The site on this target poses a problem of mixed chemistry. It lies on a reverse transcriptase Ty1/copia-type domain-containing protein from Austropuccinia psidii MF-1, where helices and loops set aliphatic and aromatic side chains among lysines and polar groups. A binder, here a nanobody, must cover the greasy surface without stranding charges away from water. Every structure and every verdict on binding below comes from computation, not measurement.

Target sequence: MLGVKITHDKNFISLDQQHFIESLLKLYGMGKCKPVSTPLPPQAHMGPASEDELARFKELKISYRSAIGSINYLSTASRPDLSYAVSSLSQFLENPGINHWNNFLHVLKYLNGSQDVGLV

Starting nanobody: QVQLVQSGGGLVQAGGSLRLSCAASVRVSDLYRMGWYRQAPGKQRELVADILIDGSTNYADSGKGRFTISRDNAKNTVYLQMNRLKPEDTAVYYCHALSQLDYPTEAWGQGTQVTVSS

Residues are numbered sequentially along each chain, not by an antibody scheme. Each round makes one change to the template, the best design so far.

## Round 1: position 53

Isoleucine 53, in the binder's CDR2, only grazes the target's Lys26, Leu27 and Gly29. Under the change of isoleucine 53 to tyrosine, the predicted interface becomes much weaker. The variant finds no reliable binding position. Light contact need not mean spare room, and the long, rigid ring may not fit here. The template stands.

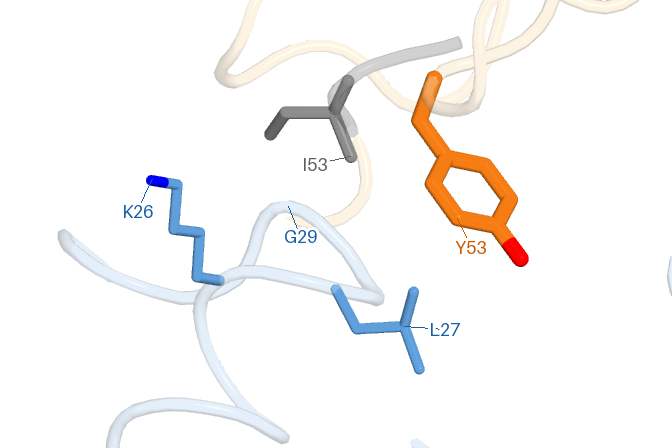
Isoleucine 53 to tyrosine beside the target's Lys26, Leu27 and Gly29, with the old side chain gray, the new one orange and target residues blue. Here and below, any dashes link polar atoms that lie close in one sampled model; the text goes by what most predictions agree on, which may be fewer bonds.

## Round 2: position 101

The binder's Leu101, in CDR3, rests against the target's Lys32 and Cys33. After leucine 101 is changed to tyrosine, the binder is expected to hold the target far more loosely than the template does. No dependable complex emerges. A flat aromatic ring probably suits this target loop less well than a compact aliphatic group, and leucine stays.

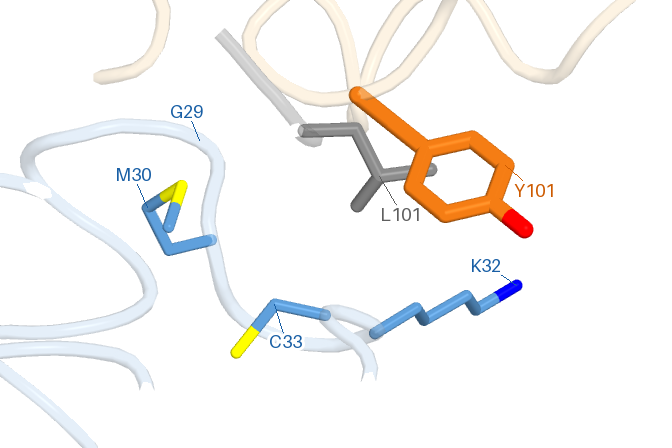
Leucine 101 to tyrosine, laid onto the earlier pose, with the target's Gly29, Met30, Lys32 and Cys33.

## Round 3: position 100

Gln100, in the binder's CDR3, hydrogen bonds to the target's Trp101 and the backbone of its Tyr28, and lies against Trp101 and Leu105. Changing glutamine 100 to leucine gives a better predicted binder.

The leucine settles against the target's Tyr28 and Ile62, and the neighboring Leu101 reaches the target's Met30. The binder's Asp30 loses its packing against target Lys32, and its Asp102 loses a salt bridge to target Lys109. Burying a hydrocarbon among nonpolar residues seems to outweigh these losses, perhaps because glutamine's hydrogen bonds did little more than replace those it could make with water. This design becomes the template.

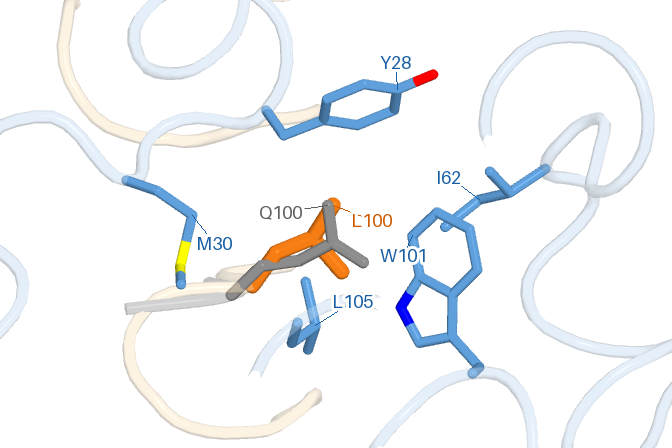
Glutamine 100 to leucine among the target's Tyr28, Met30, Ile62, Trp101 and Leu105.

## Round 4: position 101

The binder's Leu101 now lies against the target's Met30 and Cys33. Introduced into this template, leucine 101 to lysine severely compromises the predicted affinity. The variant cannot be placed on the target with confidence. A likely reason is that it brings a charge onto a nonpolar contact, close to the like charge of the target's Lys32. The change is dropped.

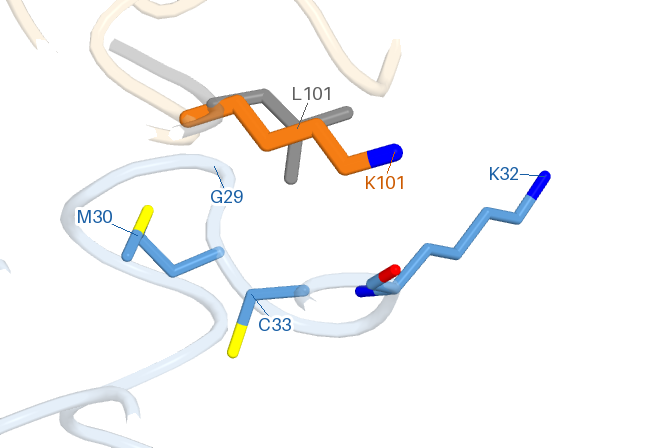
Leucine 101 to lysine, laid onto the earlier pose, with the target's Gly29, Met30, Lys32 and Cys33.

## Round 5: position 27

Arg27, in the binder's CDR1, sits near the target's Lys32, one positive charge beside another. When arginine 27 to tryptophan is compared with the template, the computed outcome is strongly negative for binding. The binder shifts on the target, and the tryptophan finds no lasting partner. Any relief from repulsion is apparently outweighed, possibly because the bulky indole disturbs CDR1. Arginine remains.

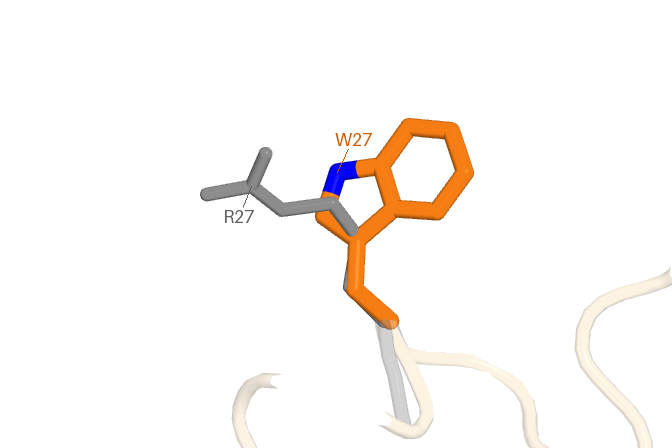
Arginine 27 to tryptophan, with the old binder laid onto the new pose and no target residue near enough to draw.

## Round 6: position 32

The binder's Tyr32, in CDR1, leans on the target's Tyr28 and Ile62. With tyrosine 32 changed to valine, the modelled interface weakens greatly. No convincing arrangement of the two proteins results. Valine is hydrophobic, but probably too short to fill the space that the ring occupies beside Leu100 of the binder. The template keeps its tyrosine.

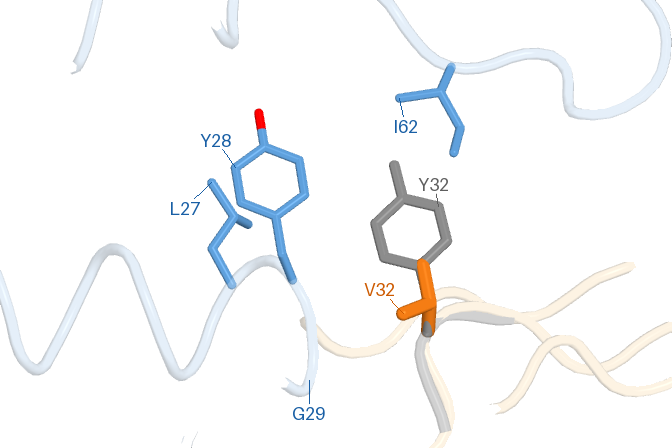
Tyrosine 32 to valine, laid onto the earlier pose, with the target's Leu27, Tyr28, Gly29 and Ile62.

## Round 7: position 104

Pro104, in the binder's CDR3, contacts the target's Leu60, Trp101 and Leu105. After the change of proline 104 to valine, the binder is predicted to grip the target more tightly than the template does.

Valine fits against the target's Leu60 and Ile98, and its backbone hydrogen bonds to the target's Asn102. Along the loop, Leu100 gains contact with target Leu105, Asp102 recovers its salt bridge to target Lys109, and Tyr103 hydrogen bonds to target His106. Proline restricts the backbone and has no amide hydrogen, so its replacement plausibly supplies a donor and lets CDR3 settle along the helix. The template now carries both Leu100 and Val104.

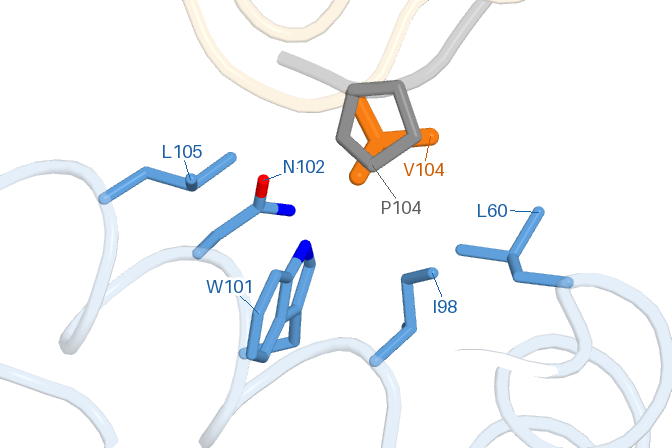
Proline 104 to valine among the target's Leu60, Ile98, Trp101, Asn102 and Leu105.

## Round 8: position 30

In this template the binder's Asp30, in CDR1, just brushes the target's Gly29 and Lys32. Aspartate 30 to asparagine brings no appreciable change in predicted binding. The asparagine keeps only a faint contact with Gly29. Since it has nearly the shape of aspartate without the charge, that charge seems to contribute little here. The change is not adopted.

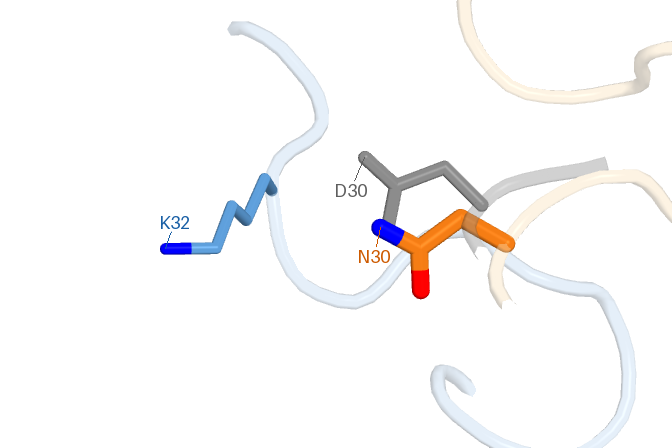
Aspartate 30 to asparagine near the target's Lys32.

## Round 9: position 53

The binder's Ile53 still skims the target's Lys26, Leu27 and Gly29. Introducing isoleucine 53 to alanine lowers the expected affinity. Alanine touches the same residues just as lightly, but the binder's Leu100 trades target Ile62 for Met30, and its Tyr103 parts from target Lys109. The local contacts do not explain the loss; isoleucine may be the right size to help seat the binder. It is retained.

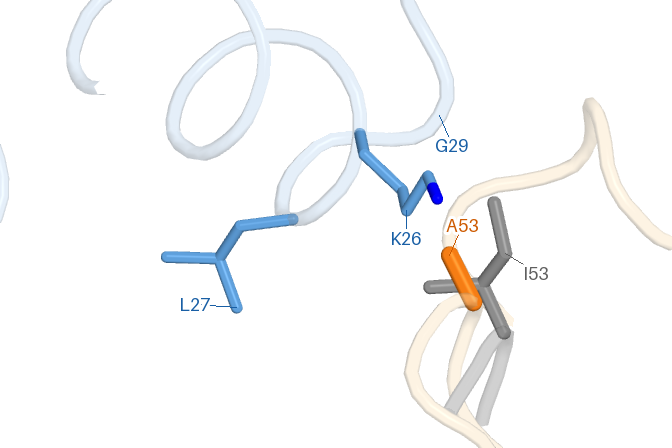
Isoleucine 53 to alanine beside the target's Lys26, Leu27 and Gly29.

## Round 10: position 101

The binder's Leu101 covers the target's Met30, Lys32 and Cys33. Set against the template, leucine 101 to isoleucine is computed to be roughly neutral for binding. Isoleucine keeps Lys32 and Cys33 but no longer reaches Met30. An aliphatic side chain of this volume appears to suffice, wherever it branches. With nothing gained, leucine stays.

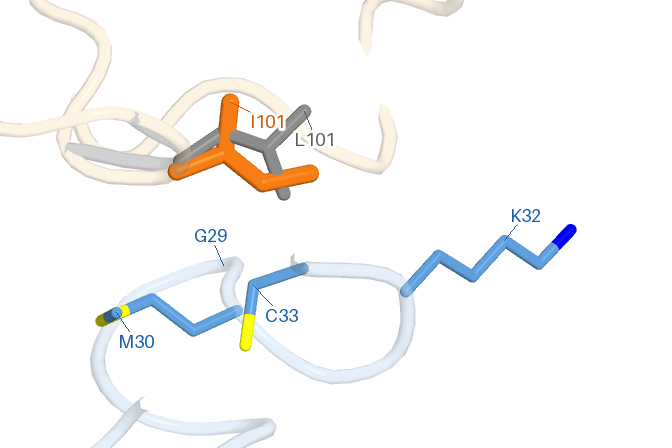
Leucine 101 to isoleucine with the target's Gly29, Met30, Lys32 and Cys33.

## Round 11: position 103

Tyr103, in the binder's CDR3, lies along the target's Asn102, His106 and Lys109 and hydrogen bonds to His106. Under tyrosine 103 to histidine, the predicted interface becomes far weaker.

The histidine makes no persistent contact. The binder's Val104 loses its hydrogen bond to target Asn102, and its Asp102 exchanges the salt bridge with target Lys109 for a backbone hydrogen bond. Ile53 of the binder presses closer to target Leu27, without making up the loss. The smaller, more polar ring probably cannot span the helix face and steady the adjacent residues. The template is unchanged.

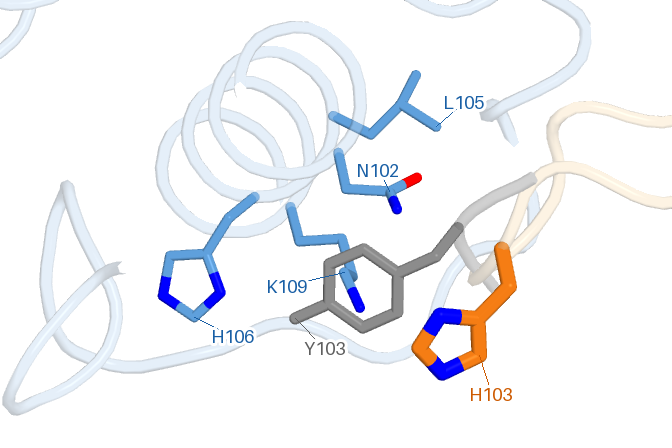
Tyrosine 103 to histidine along the target's Asn102, Leu105, His106 and Lys109.

## Round 12: position 30

The binder's Asp30 makes only glancing contact with the target's Gly29 and Lys32. After aspartate 30 is changed to tyrosine, the binder is modelled as holding on about as tightly as the template. The ring lies against Lys32, and the binder's Arg27 is no longer close to that lysine. Neither difference yields a clear benefit, which suggests a tolerant position at the rim of the interface. Aspartate is kept.

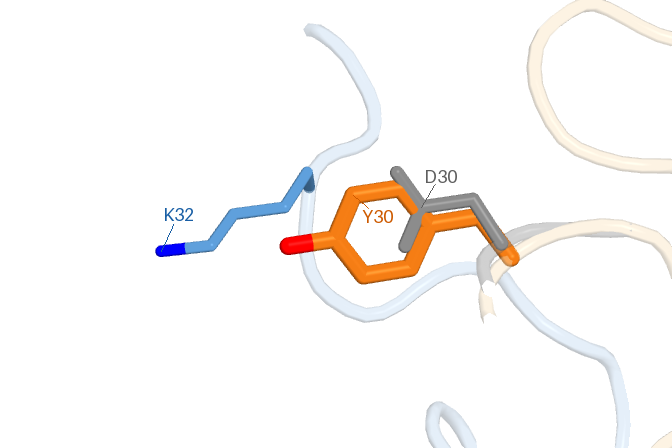
Aspartate 30 to tyrosine near the target's Lys32.

## Round 13: position 32

The binder's Tyr32 rests on the target's Tyr28 and Ile62. Changing tyrosine 32 to tryptophan gives a much worse predicted binder.

Tryptophan keeps both partners and hydrogen bonds to the backbone of target Leu60, while the binder's Val104 adds packing against target Asn102. However, the binder's Arg33 loses its own bond to the Leu60 backbone, and its Leu100 leaves target Ile62. The larger ring may displace its neighbors. Taken with the valine result, this points to a space closely matched to tyrosine, which stays.

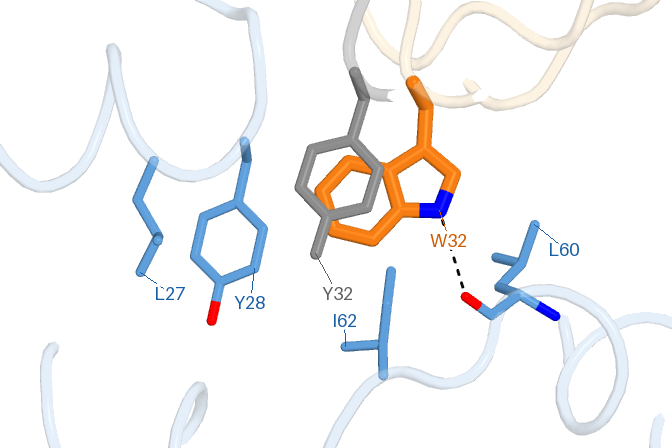
Tyrosine 32 to tryptophan with the target's Leu27, Tyr28, Leu60 and Ile62.

## Round 14: position 33

Arg33, in the binder's CDR1, hydrogen bonds to the backbone of the target's Leu60. Once introduced, arginine 33 to isoleucine sharply reduces the computed affinity. The variant has no well-defined position on the target. Isoleucine lacks both arginine's reach and its donor groups, so a backbone carbonyl is presumably left without its partner. The change is set aside.

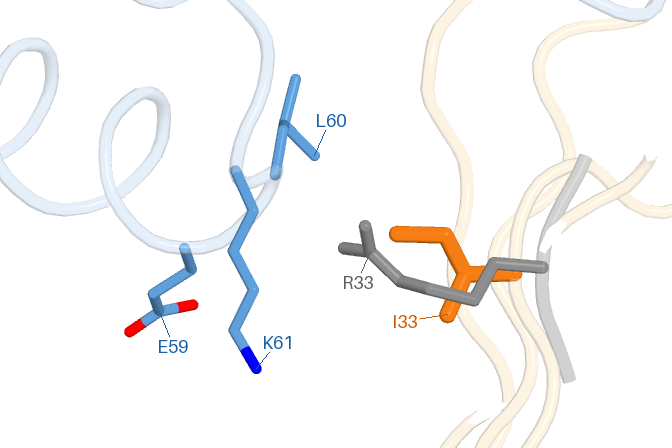
Arginine 33 to isoleucine near the target's Glu59, Leu60 and Lys61.

## Round 15: position 101

The binder's Leu101 sits against the target's Met30, Lys32 and Cys33. In the computed comparison with the template, leucine 101 to phenylalanine is heavily unfavorable for binding. The ring contacts Lys32 and Cys33 but misses Met30, and the binder's Tyr103 comes away from target Lys109. Isoleucine also misses Met30 without penalty, so the likelier cause is the ring's bulk and shape, as with tyrosine. Leucine is retained.

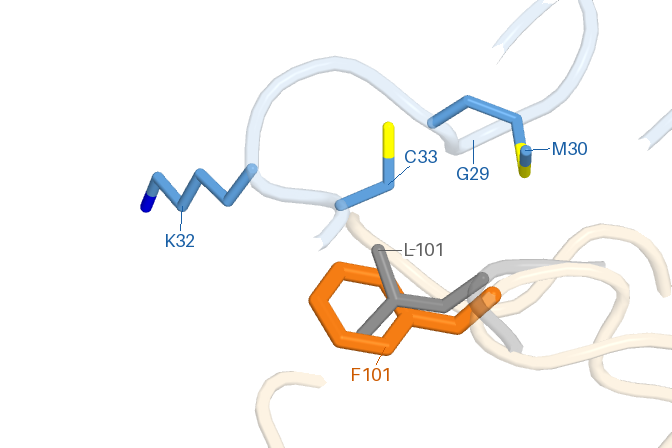
Leucine 101 to phenylalanine with the target's Gly29, Met30, Lys32 and Cys33.

## Round 16: position 27

The binder's Arg27 lies against the target's Lys32 despite their like charges. Under arginine 27 to glycine, the predicted interface is about as strong as before. Glycine has no consistent contact with the target, and the binder's Leu100 loses touch with target Ile62. Lost packing and relieved repulsion may cancel. The arginine thus looks dispensable, and the tryptophan result probably reflects what was added. The template stands.

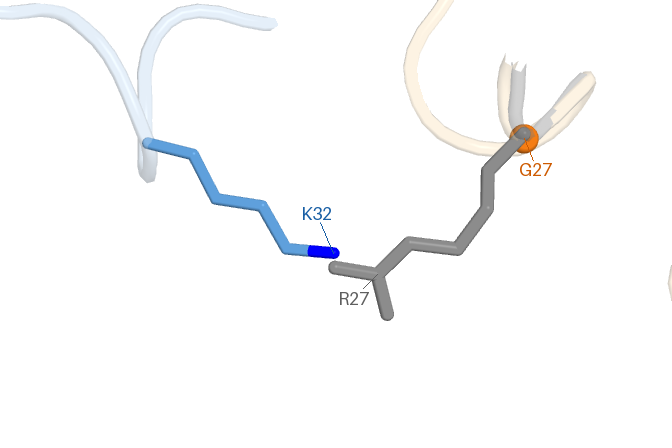
Arginine 27 to glycine near the target's Lys32.

## Round 17: position 33

The binder's Arg33 reaches the backbone of the target's Leu60 with a hydrogen bond. After arginine 33 is changed to phenylalanine, the binder's expected hold is far looser than the template's. The ring makes no sustained contact, and the binder's Leu100 slips from target Ile62. A new salt bridge between binder Asp50 and target Lys61 does not compensate. As with isoleucine, the missing donor is the likely cause, and arginine stays.

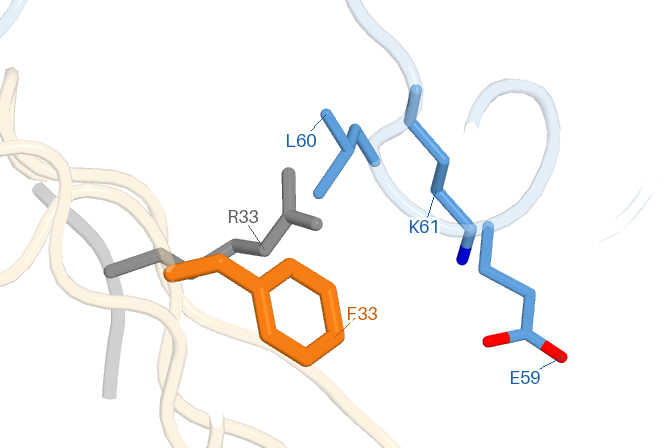
Arginine 33 to phenylalanine near the target's Glu59, Leu60 and Lys61.

## Round 18: position 53

The binder's Ile53 lies at the edge of contact with the target's Lys26, Leu27 and Gly29. Isoleucine 53 to serine makes a worse binder in the prediction. Serine keeps those slight contacts, while the binder's Leu100 moves from target Ile62 to Met30, as it does with alanine. Two small residues behaving alike suggest that size matters more than polarity, although the mechanism is unclear. Isoleucine remains.

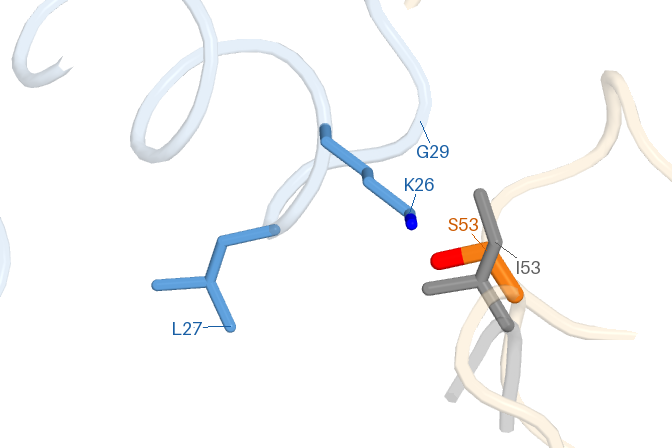
Isoleucine 53 to serine beside the target's Lys26, Leu27 and Gly29.

## Round 19: position 102

Asp102, in the binder's CDR3, forms a salt bridge with the target's Lys109. Placed in the template, aspartate 102 to tyrosine badly compromises the predicted affinity. No trustworthy complex is obtained. The change removes a negative charge from a lysine-rich neighborhood and adds a large ring, and either could be responsible. It is not carried forward.

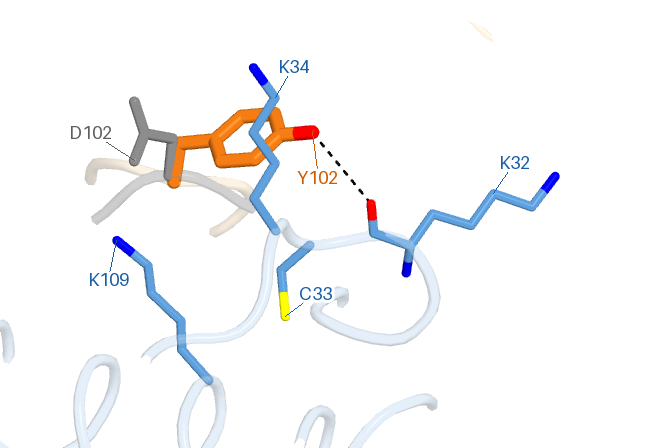
Aspartate 102 to tyrosine with the target's Lys32, Cys33, Lys34 and Lys109.

## What the target asks of a binder

The best design overall is the template from round 7, which combines glutamine 100 to leucine with proline 104 to valine. It is predicted to bind far better than the starting nanobody, with a confidently modelled interface.

Final nanobody: QVQLVQSGGGLVQAGGSLRLSCAASVRVSDLYRMGWYRQAPGKQRELVADILIDGSTNYADSGKGRFTISRDNAKNTVYLQMNRLKPEDTAVYYCHALSLLDYVTEAWGQGTQVTVSS

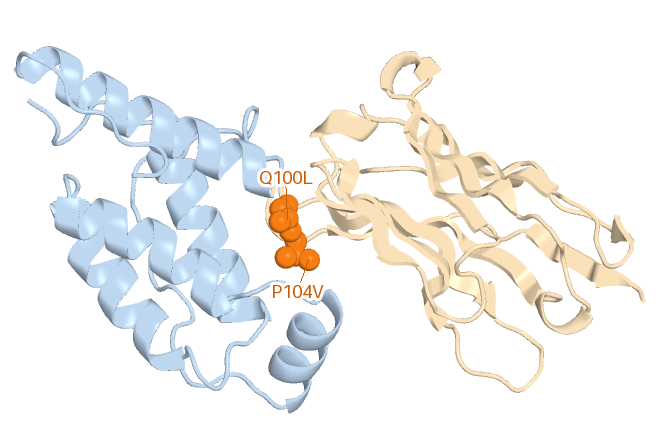
The whole final complex, with the target pale blue, the binder pale orange and the side chains that differ from the start as orange spheres.

The predictions favor an interface carried by CDR3, with aliphatic side chains on the target's nonpolar surface. Leucine at binder position 100 covers the target's Tyr28, Ile62 and Leu105. Leucine or isoleucine at 101 suits the target loop around Lys32 and Cys33. Valine at 104 meets target Leu60 and Ile98 while offering its backbone to target Asn102. The binder's Leu98 also rests on Leu60, but is untested. Between the aliphatic residues, the predictions favor aspartate at 102 facing target Lys109 and tyrosine at 103 reaching target His106.

Outside CDR3, they favor tyrosine at binder position 32 against the target's Tyr28 and Ile62, arginine at 33 as a donor to the target's Leu60 backbone, and the intermediate bulk of isoleucine at 53. Position 30 accepts asparagine or tyrosine, and position 27 accepts glycine.

They disfavor large rings at binder positions 27, 53, 101 and 102, a positive charge at 101, hydrophobic replacements at 33, a smaller residue at 53 or 103, and either shrinking or enlarging the side chain at 32. In these models, added hydrophobicity helps only where its shape fits and the polar anchors to the target's Leu60 backbone, His106 and Lys109 can still form.